Engineer: What is the target, and where does the binder sit?

Analyst: The target is a bacterial L-2-amino-thiazoline-4-carboxylic acid hydrolase. The site is a helical surface mixing hydrophobic and charged side chains, and the design is a three-helix minibinder of 69 residues. All structures and binding outcomes here are computed, with nothing measured.

Engineer: The target sequence is: MADERTEPALCAEEADVLEKLEKLDLIYEIDRLETESAVIFARLMQAYVEAFGEEVLDIAERMRWETGVRIGRRMAADFEDDPASGLDKNFTQAWTKSPVWSRFCICEYPVTEWGRFETCCLRCVYGHAFHRLKAEKIGLAYCSIDAAIAEGCHPRIHMYWKQCMHKGDPVCYQVREVLPEPQELRLRSEEYGWRSLRNLPRMGDSEVKSQGGV

The binder, our initial working design, is: MDLLKEFRNNDFRDAWKILKQIYKSTKGDPKKRPKFKKMLKKHQSLIKFLAEFDDDDDDFEEILEELLE

Co-folded model of the target and the binder:
């Protein structure tokens, strides 16, 4: 107990947020917990980056990818890879019925056909939190986990973004598609560098369907 | 299973593991270890919060406590 004093003014905000999250975790309000979780994560990454530079975000993205693959594999326990029930059917159910996404994001689903699932997120708790904190680069590292989850579910599932709020776009537009052949997750995460939303241009069609949908 | 709590736990577990990777990168560098200690002291409330999400059986938490002395 040699030093229990609060940090300097920049650290006092972090301590206050932590105390609020502990109370809210005990009281339990879903929207507020996720907002404050994003804030705590951003503040921690900002502290790491302040001390050791932006290369920390490469470590963060690698860790997020590994975690996302693990989550996807666990979700896939309910998948059946068979033509009658369909890989895309099991994938669509696992994703669209997630209670997490329906609570954090106001989304539309412009395409929900066999083998292709497109999501247009109009409002996102993480988008707002990272924008307020001027932590969009951290938000890119944080949200790259979405691709890892999707691709971790099955080697034939591929995900990419057409738009991303953290890159200054008005929405997050995500595409999940079923490939004709499996892809190797190890090659995507280890041999060819990180699948980094930070370092890649927006993937897919730059003529985002906002013309047609908005 | 509460998927929301699981996502939150995964976030902070990742932040803890990132801290471990940073610490390992300071090994043998006399300029980086003082920076690491300074960061720990400046943000110790947040970093102690992260220790609750550790899922490895190692001595990293004890190492951090010694550095904060």
């Amino acid at each position: 107990m040699a030093d229990e004093r609060t940090e300097p003014a920049l650290c006092a905000e972090e301590a206050d947020v932590l105390e609020k999250l502990e109370k809210l975790d005990l009281i339990y309000e879903i929207d507020r917990l996720e907002t404050e979780s994003a804030v705590i994560f951003a503040r921690l990454m900002q502290a790491y980056v302040e001390a050791f530079g932006e290369e920390v975000l490469d470590i963060a993205e690698r860790m997020r990818w590994e975690t996302g693959v693990r989550i996807g594999r666990r979700m896939a326990a309910d998948f059946e890879d068979d033509p009658a029930s369909g890989l895309d059917k099991n994938f669509t159910q696992a994703w669209t019925k997630s209670p997490v996404w329906s609570r954090f994001c106001i989304c539309e689903y412009p395409v929900t056909e066999w083998g292709r699932f497109e999501t247009c997120c109009l409002r996102c708790v993480y988008g707002h939190a990272f924008h307020r904190l001027k932590a969009e680069k951290i938000g890119l590292a944080y949200c790259s986990i979405d691709a890892a989850i999707a691709e971790g579910c099955h080697p034939r599932i591929h995900m990419y973004w057409k738009q991303c709020m953290h890159k200054g776009d008005p929405v997050c537009y995500q595409v999940r598609e079923v490939l004709p052949e499996p892809q190797e997750l190890r090659l995507r995460s280890e041999e060819y560098g990180w699948r980094s939303l930070r370092n890649l241009p927006r993937m897919g069609d730059s003529e985002v369907k906002s013309q047609g949908g908005v | 299973m509460d998927l929301l709590k699981e996502f939150r736990n995964n976030d902070f577990r990742d932040a803890w593991k990132i801290l471990k990777q940073i610490y390992k990168s300071t090994k043998g560098d006399p300029k980086k270890r003082p920076k690491f200690k300074k960061m720990l002291k400046k943000h110790q409330s947040l970093i102690k919060f992260l220790a609750e999400f550790d899922d490895d059986d190692d001595d990293f938490e004890e190492i951090l406590e010694e550095l904060l002395e």

The first round changes binder aspartate 2 to threonine, leucine 3 to glutamate and leucine 4 to serine. What happens?

Analyst: Asp2 has no stable contact, Leu3 grazes target Val100, and Leu4 rests against target Ile30 and Glu34. The set is predicted to be tolerated. Glu3 lies against Val100 and Ser4 hydrogen-bonds to Glu34, perhaps offsetting the lost packing. Only advantageous edits carry forward, so the working design stays.

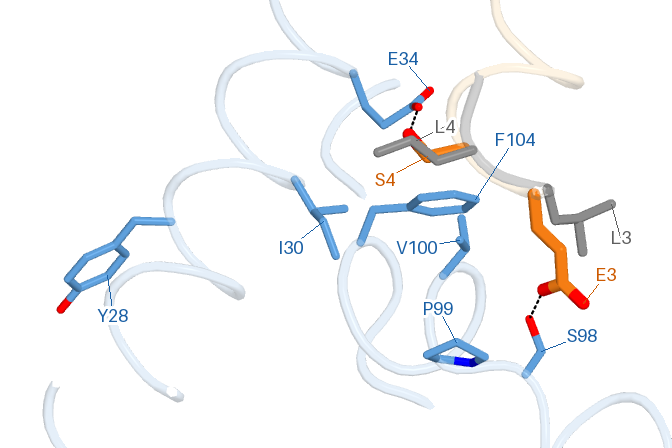
Leucine 3 to glutamate and leucine 4 to serine, with old side chains gray, new ones orange, and target residues including Ile30, Glu34 and Val100 blue. Dashes in these pictures mark polar contacts in a single prediction; some don't hold up in repeat predictions, and the text doesn't count them.

Engineer: What about phenylalanine 36 to tyrosine?

Analyst: Phe36 leans on target Phe52. This edit is predicted to be tolerated. Tyrosine keeps the ring and the contact, and its hydroxyl apparently adds little.

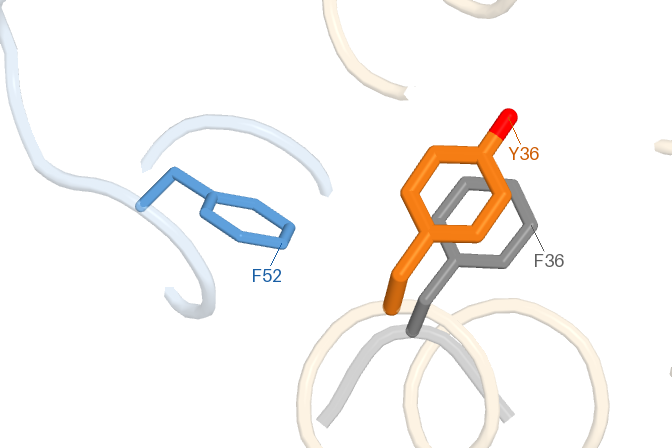
Phenylalanine 36 to tyrosine, beside target Phe52.

Engineer: And glutamate 6 to glutamine?

Analyst: Glu6 forms a salt bridge with target Arg74. Removing the charge is predicted to be tolerated. Gln6 finds no lasting partner, so the bridge seems dispensable in this design.

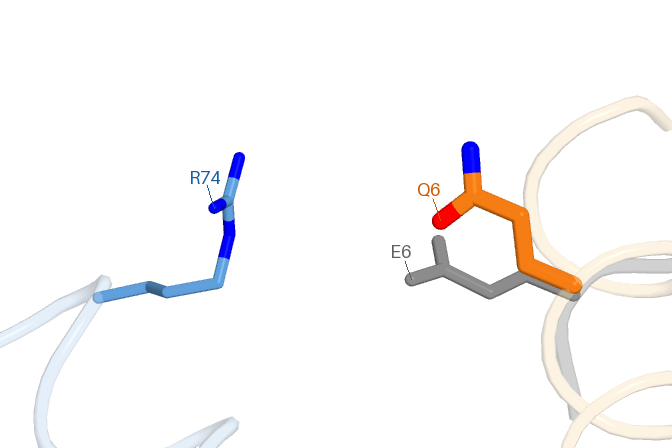
Glutamate 6 to glutamine, near target Arg74.

Engineer: Next come phenylalanine 36 to leucine, histidine 43 to asparagine and leucine 68 to glutamate.

Analyst: Phe36 touches target Phe52, His43 meets target Ala47, and Leu68 has no regular target contact. Together the edits are predicted to be damaging. Leu36 still reaches Phe52, but Asn43 only skims Ala47, and binder Met39 loses Phe52. Looser packing along the second helix may be responsible, though no edit is isolated.

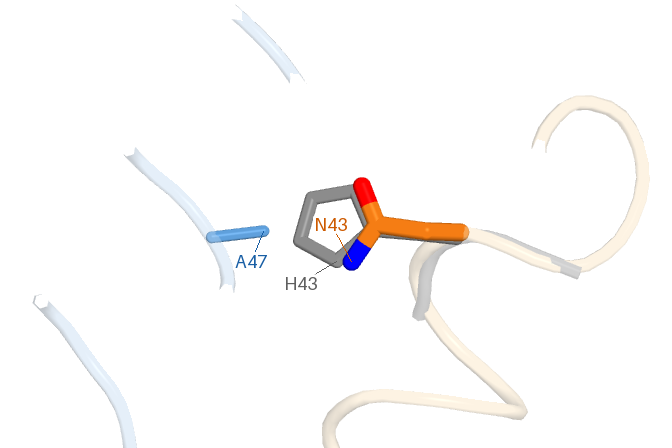
Histidine 43 to asparagine near target Ala47, with the old binder laid onto the new pose.

Engineer: How about aspartate 14 to tyrosine, methionine 39 to alanine and lysine 42 to arginine?

Analyst: Asp14 touches target Met63, pairs with Arg64 and hydrogen-bonds to Thr67. Met39 covers target Tyr48, Ala51 and Phe52, and Lys42 pairs with target Glu50. The combination is predicted to be damaging. Tyr14 reaches target Phe41, Ala60 and Tyr142, Ala39 retains only Phe52, and Arg42 keeps its bridge. The binder shifts, and its positions 11 and 14 both lose their salt bridges to Arg64, plausibly part of the cost.

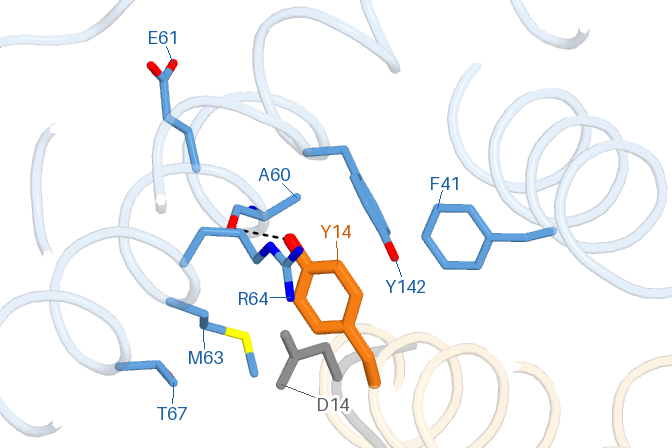
Aspartate 14 to tyrosine, among target Phe41, Ala60, Arg64 and Tyr142.

Engineer: What does leucine 4 to lysine do?

Analyst: Leu4 sits against target Ile30 and Glu34. Lysine is predicted to be advantageous, and it enters the working design. Lys4 itself merely brushes target Val100, but binder Asp11 gains a hydrogen bond to target Ser37, and binder Ile18 reaches target Phe41. The benefit may come indirectly, from better seating of the first helix.

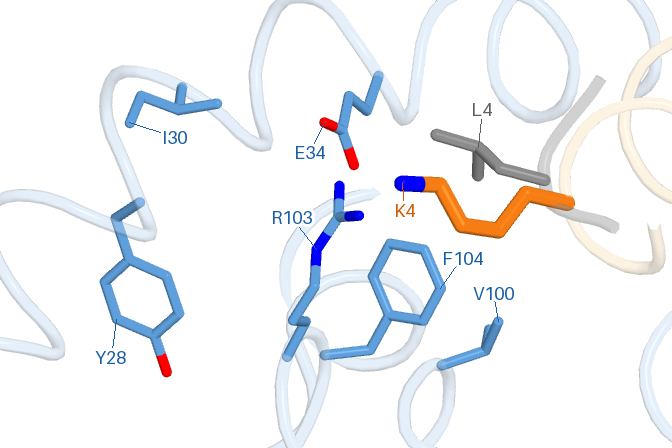
Leucine 4 to lysine, near target Ile30, Glu34 and Val100.

Engineer: And serine 25 to isoleucine?

Analyst: Ser25 has no persistent target contact. The swap is predicted to be tolerated. Ile25 just reaches target Ile59, probably too lightly to matter.

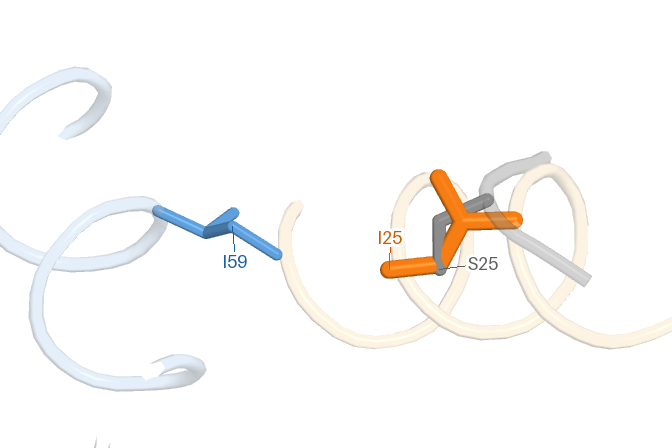
Serine 25 to isoleucine, near target Ile59.

Engineer: What follows from leucine 46 to arginine?

Analyst: Leu46 lies on target Ile40 and Leu44. Arginine is predicted to be tolerated here. It contacts target Arg43 and Leu44, its long hydrocarbon stem presumably standing in for leucine.

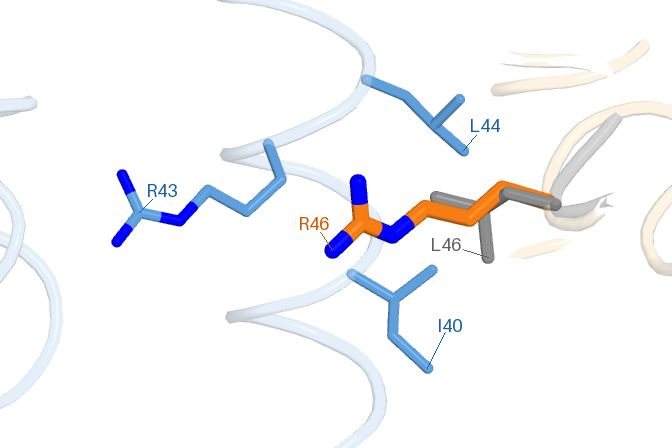
Leucine 46 to arginine, beside target Ile40, Arg43 and Leu44.

Engineer: This round combines phenylalanine 12 to tryptophan, isoleucine 18 to alanine and leucine 19 to lysine.

Analyst: Phe12 meets target Ser37 and Ile40. Ile18 nestles among target Phe41, Met45, Tyr48, Ile59, Ala60 and Met63, and Leu19 also touches Tyr48. These edits are predicted to be damaging. Trp12 keeps Ile40 and Lys19 keeps Tyr48, but Ala18 hardly reaches its neighbours. An underfilled hydrophobic pocket is a likely cause, although the other edits may contribute.

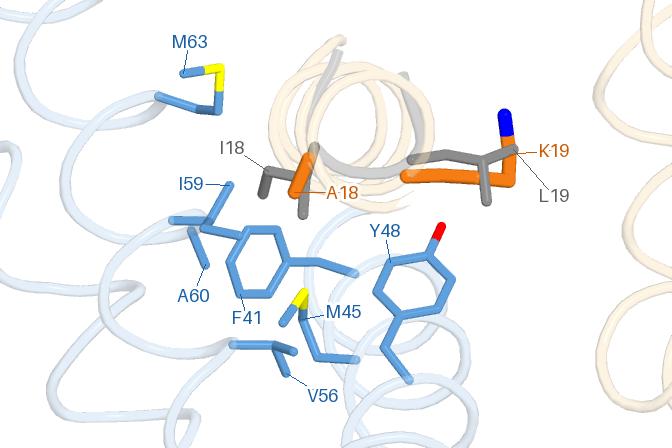
Isoleucine 18 to alanine and leucine 19 to lysine, by target Met45, Tyr48, Ile59 and Met63.

Engineer: What about phenylalanine 12 to leucine?

Analyst: Phe12 rests on target Ser37 and Ile40, and replacing it is predicted to be tolerated. Leucine preserves both contacts, suggesting that the ring is unnecessary.

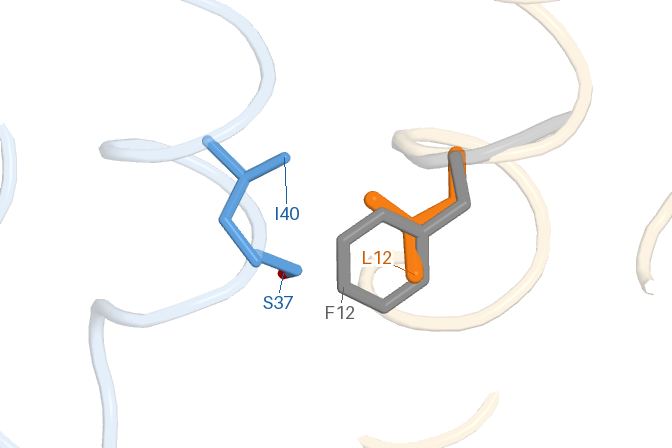
Phenylalanine 12 to leucine, against target Ser37 and Ile40.

Engineer: Now take isoleucine 22 to valine, methionine 39 to histidine and leucine 50 to phenylalanine.

Analyst: Ile22 contacts target Tyr48, Phe52 and Val56, Met39 spans target Tyr48, Ala51 and Phe52, and Leu50 meets target Leu44. The trio is predicted to be severely damaging. Val22 keeps only Phe52, the more polar His39 trades Ala51 for target Ala47, and Phe50 adds target Ile40. Poorer hydrophobic cover around Tyr48 and Phe52 could explain it, but the edits cannot be separated.

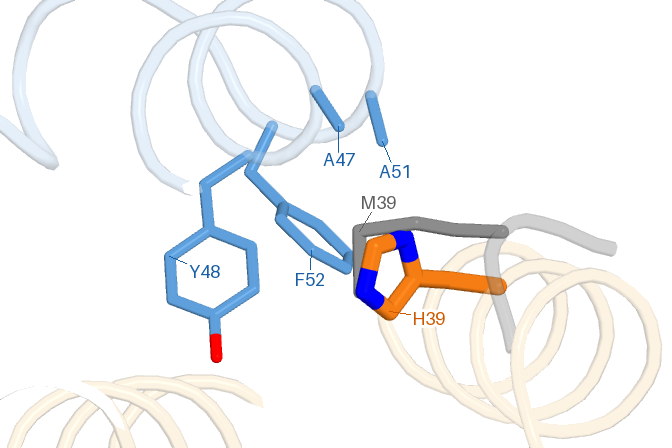
Methionine 39 to histidine, among target Ala47, Tyr48, Ala51 and Phe52.

Engineer: How does lysine 42 to histidine fare?

Analyst: Lys42 makes a salt bridge with target Glu50. The edit is predicted to be strongly damaging. Histidine, shorter and mostly uncharged, holds no contact. Binder Asp11 also loses target Ser37, and binder Ile18 loses target Phe41, so the disturbance may extend beyond the bridge.

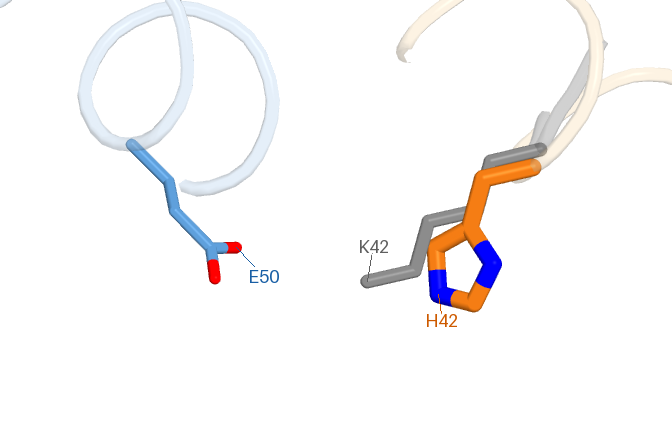
Lysine 42 to histidine, near target Glu50.

Engineer: And lysine 4 to glutamate?

Analyst: Lys4 only brushes target Val100. Reversing its charge is predicted to be tolerated, even though Glu4 lands near the similarly negative target Glu34. Positive charge therefore seems an unlikely explanation for lysine's earlier benefit.

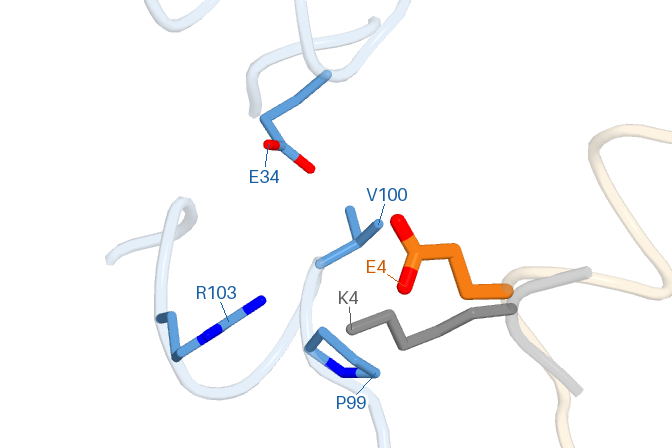
Lysine 4 to glutamate, near target Glu34 and Val100.

Engineer: What of lysine 4 to proline, glutamate 6 to leucine and isoleucine 22 to tryptophan?

Analyst: Lys4 grazes target Val100, Glu6 now bridges target Arg70 and Arg74 while touching Ile71, and Ile22 meets target Tyr48, Phe52 and Val56. This round is predicted to be damaging. Pro4 has no stable contact, Leu6 keeps only Ile71, and Trp22 exchanges Tyr48 for target Ile59. Lost bridges, proline in a helix and tryptophan's bulk are all possible causes.

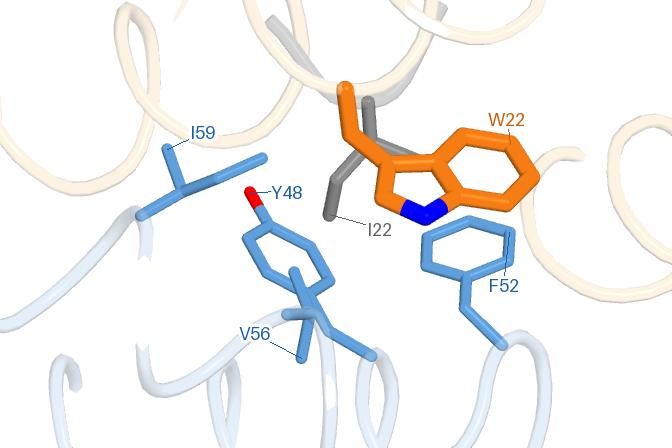
Isoleucine 22 to tryptophan, among target Tyr48, Phe52, Val56 and Ile59.

Engineer: What does glutamate 6 to glutamine do in the current working design?

Analyst: Glu6 engages target Arg70, Ile71 and Arg74. Here glutamine is predicted to be damaging. Those contacts vanish, as do binder Asp11's with target Ser37 and binder Ile18's with target Phe41. Glu6 has more partners than in the starting design, which may be why the same edit now carries a cost.

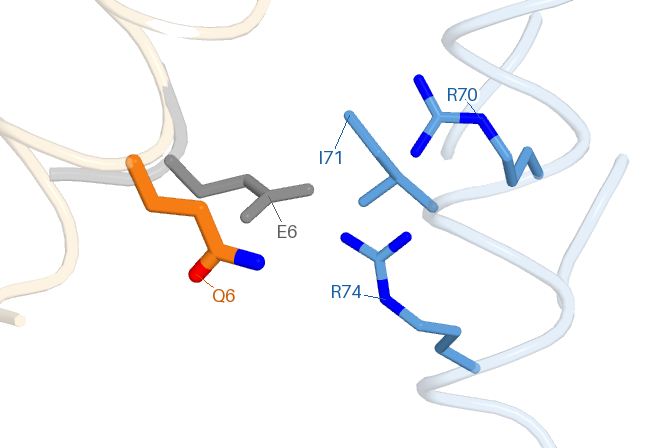
Glutamate 6 to glutamine, beside target Arg70, Ile71 and Arg74.

Engineer: Next are arginine 8 to serine, leucine 19 to isoleucine and lysine 35 to arginine.

Analyst: Arg8 skims target Ser37, Leu19 presses on target Tyr48, and Lys35 lies along target Phe52. Jointly, the edits are predicted to be highly damaging. Ser8 still skims Ser37 and Arg35 adds a hydrogen bond to target Ala51's backbone, but Ile19 scarcely meets Tyr48. Binder Ala15 and Ile18 lose their hold on that tyrosine too. Disruption around it is a plausible reason, without implicating any one edit.

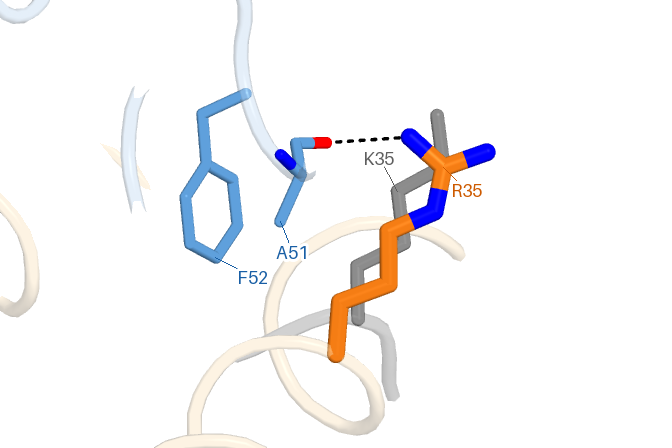
Lysine 35 to arginine, by target Ala51 and Phe52.

Engineer: And aspartate 11 to phenylalanine?

Analyst: Asp11 hydrogen-bonds to the target's Ser37, Tyr142 and Ala38 backbone, and pairs with its Arg64. Phenylalanine is predicted to be severely damaging. The ring fits against target Ser37, Ala38, Phe41, Tyr126 and Tyr142, but that packing apparently cannot replace the carboxylate's polar network.

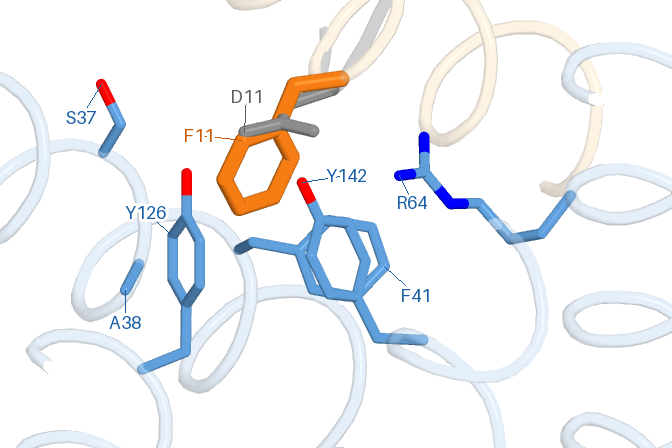
Aspartate 11 to phenylalanine, among target Ser37, Ala38, Arg64 and Tyr142.

Engineer: How about isoleucine 18 to valine, serine 25 to isoleucine and lysine 35 to valine?

Analyst: Ile18 fills the pocket around target Met45, Tyr48 and Ile59, Ser25 has no firm contact, and Lys35 rests on target Phe52. The set is predicted to be advantageous, and all three edits join the working design. Val18 keeps its pocket contacts except target Phe41, Ile25 grazes Ile59, and Val35 covers target Ala51 as well as Phe52. That added hydrophobic cover may help, but only the edit at 25 has a round to itself, where it is neutral, so the credit stays with the group.

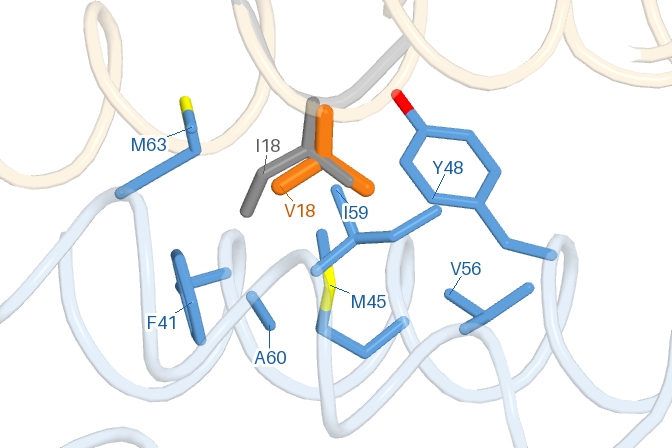
Isoleucine 18 to valine, among target Phe41, Met45, Tyr48, Ile59 and Met63.

Engineer: Which design is best overall?

Analyst: It carries leucine 4 to lysine, isoleucine 18 to valine, serine 25 to isoleucine and lysine 35 to valine. It is predicted to improve on the start, with a confidently modelled interface. Its sequence is: MDLKKEFRNNDFRDAWKVLKQIYKITKGDPKKRPVFKKMLKKHQSLIKFLAEFDDDDDDFEEILEELLE

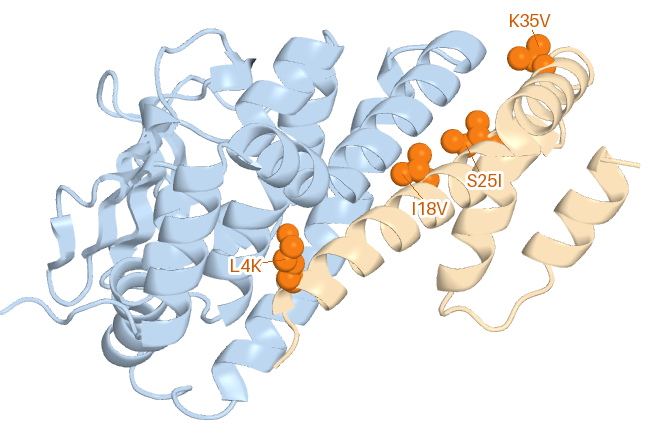
The final complex, with the target pale blue, the binder pale orange and side chains that differ from the start as orange spheres.

Engineer: So what does this target want from a binder?

Analyst: The predictions favor a first helix with a polar anchor followed by hydrophobic packing. Binder Asp11 and Asp14 supply carboxylates to target Arg64, with the clearest evidence for Asp11. Valine or isoleucine at 18, with Leu19 and Ile22, surrounds target Tyr48. From the second helix, Val35, Met39 and an aromatic residue at 36 cover target Phe52.

They also favor keeping binder Glu6 near target Arg74, and lysine over histidine at 42, although the bridge to target Glu50 is absent from the final model. Binder positions 12, 25 and 46 are more permissive. Position 4 accepts either charge, even though Lys4 pairs with target Glu34 in the final model.

The predictions argue against replacing the anchoring aspartates with aromatic rings, shrinking position 18 to alanine, or loosening the packing around target Tyr48 and Phe52. Apart from position 11, those warnings rest on combined edits.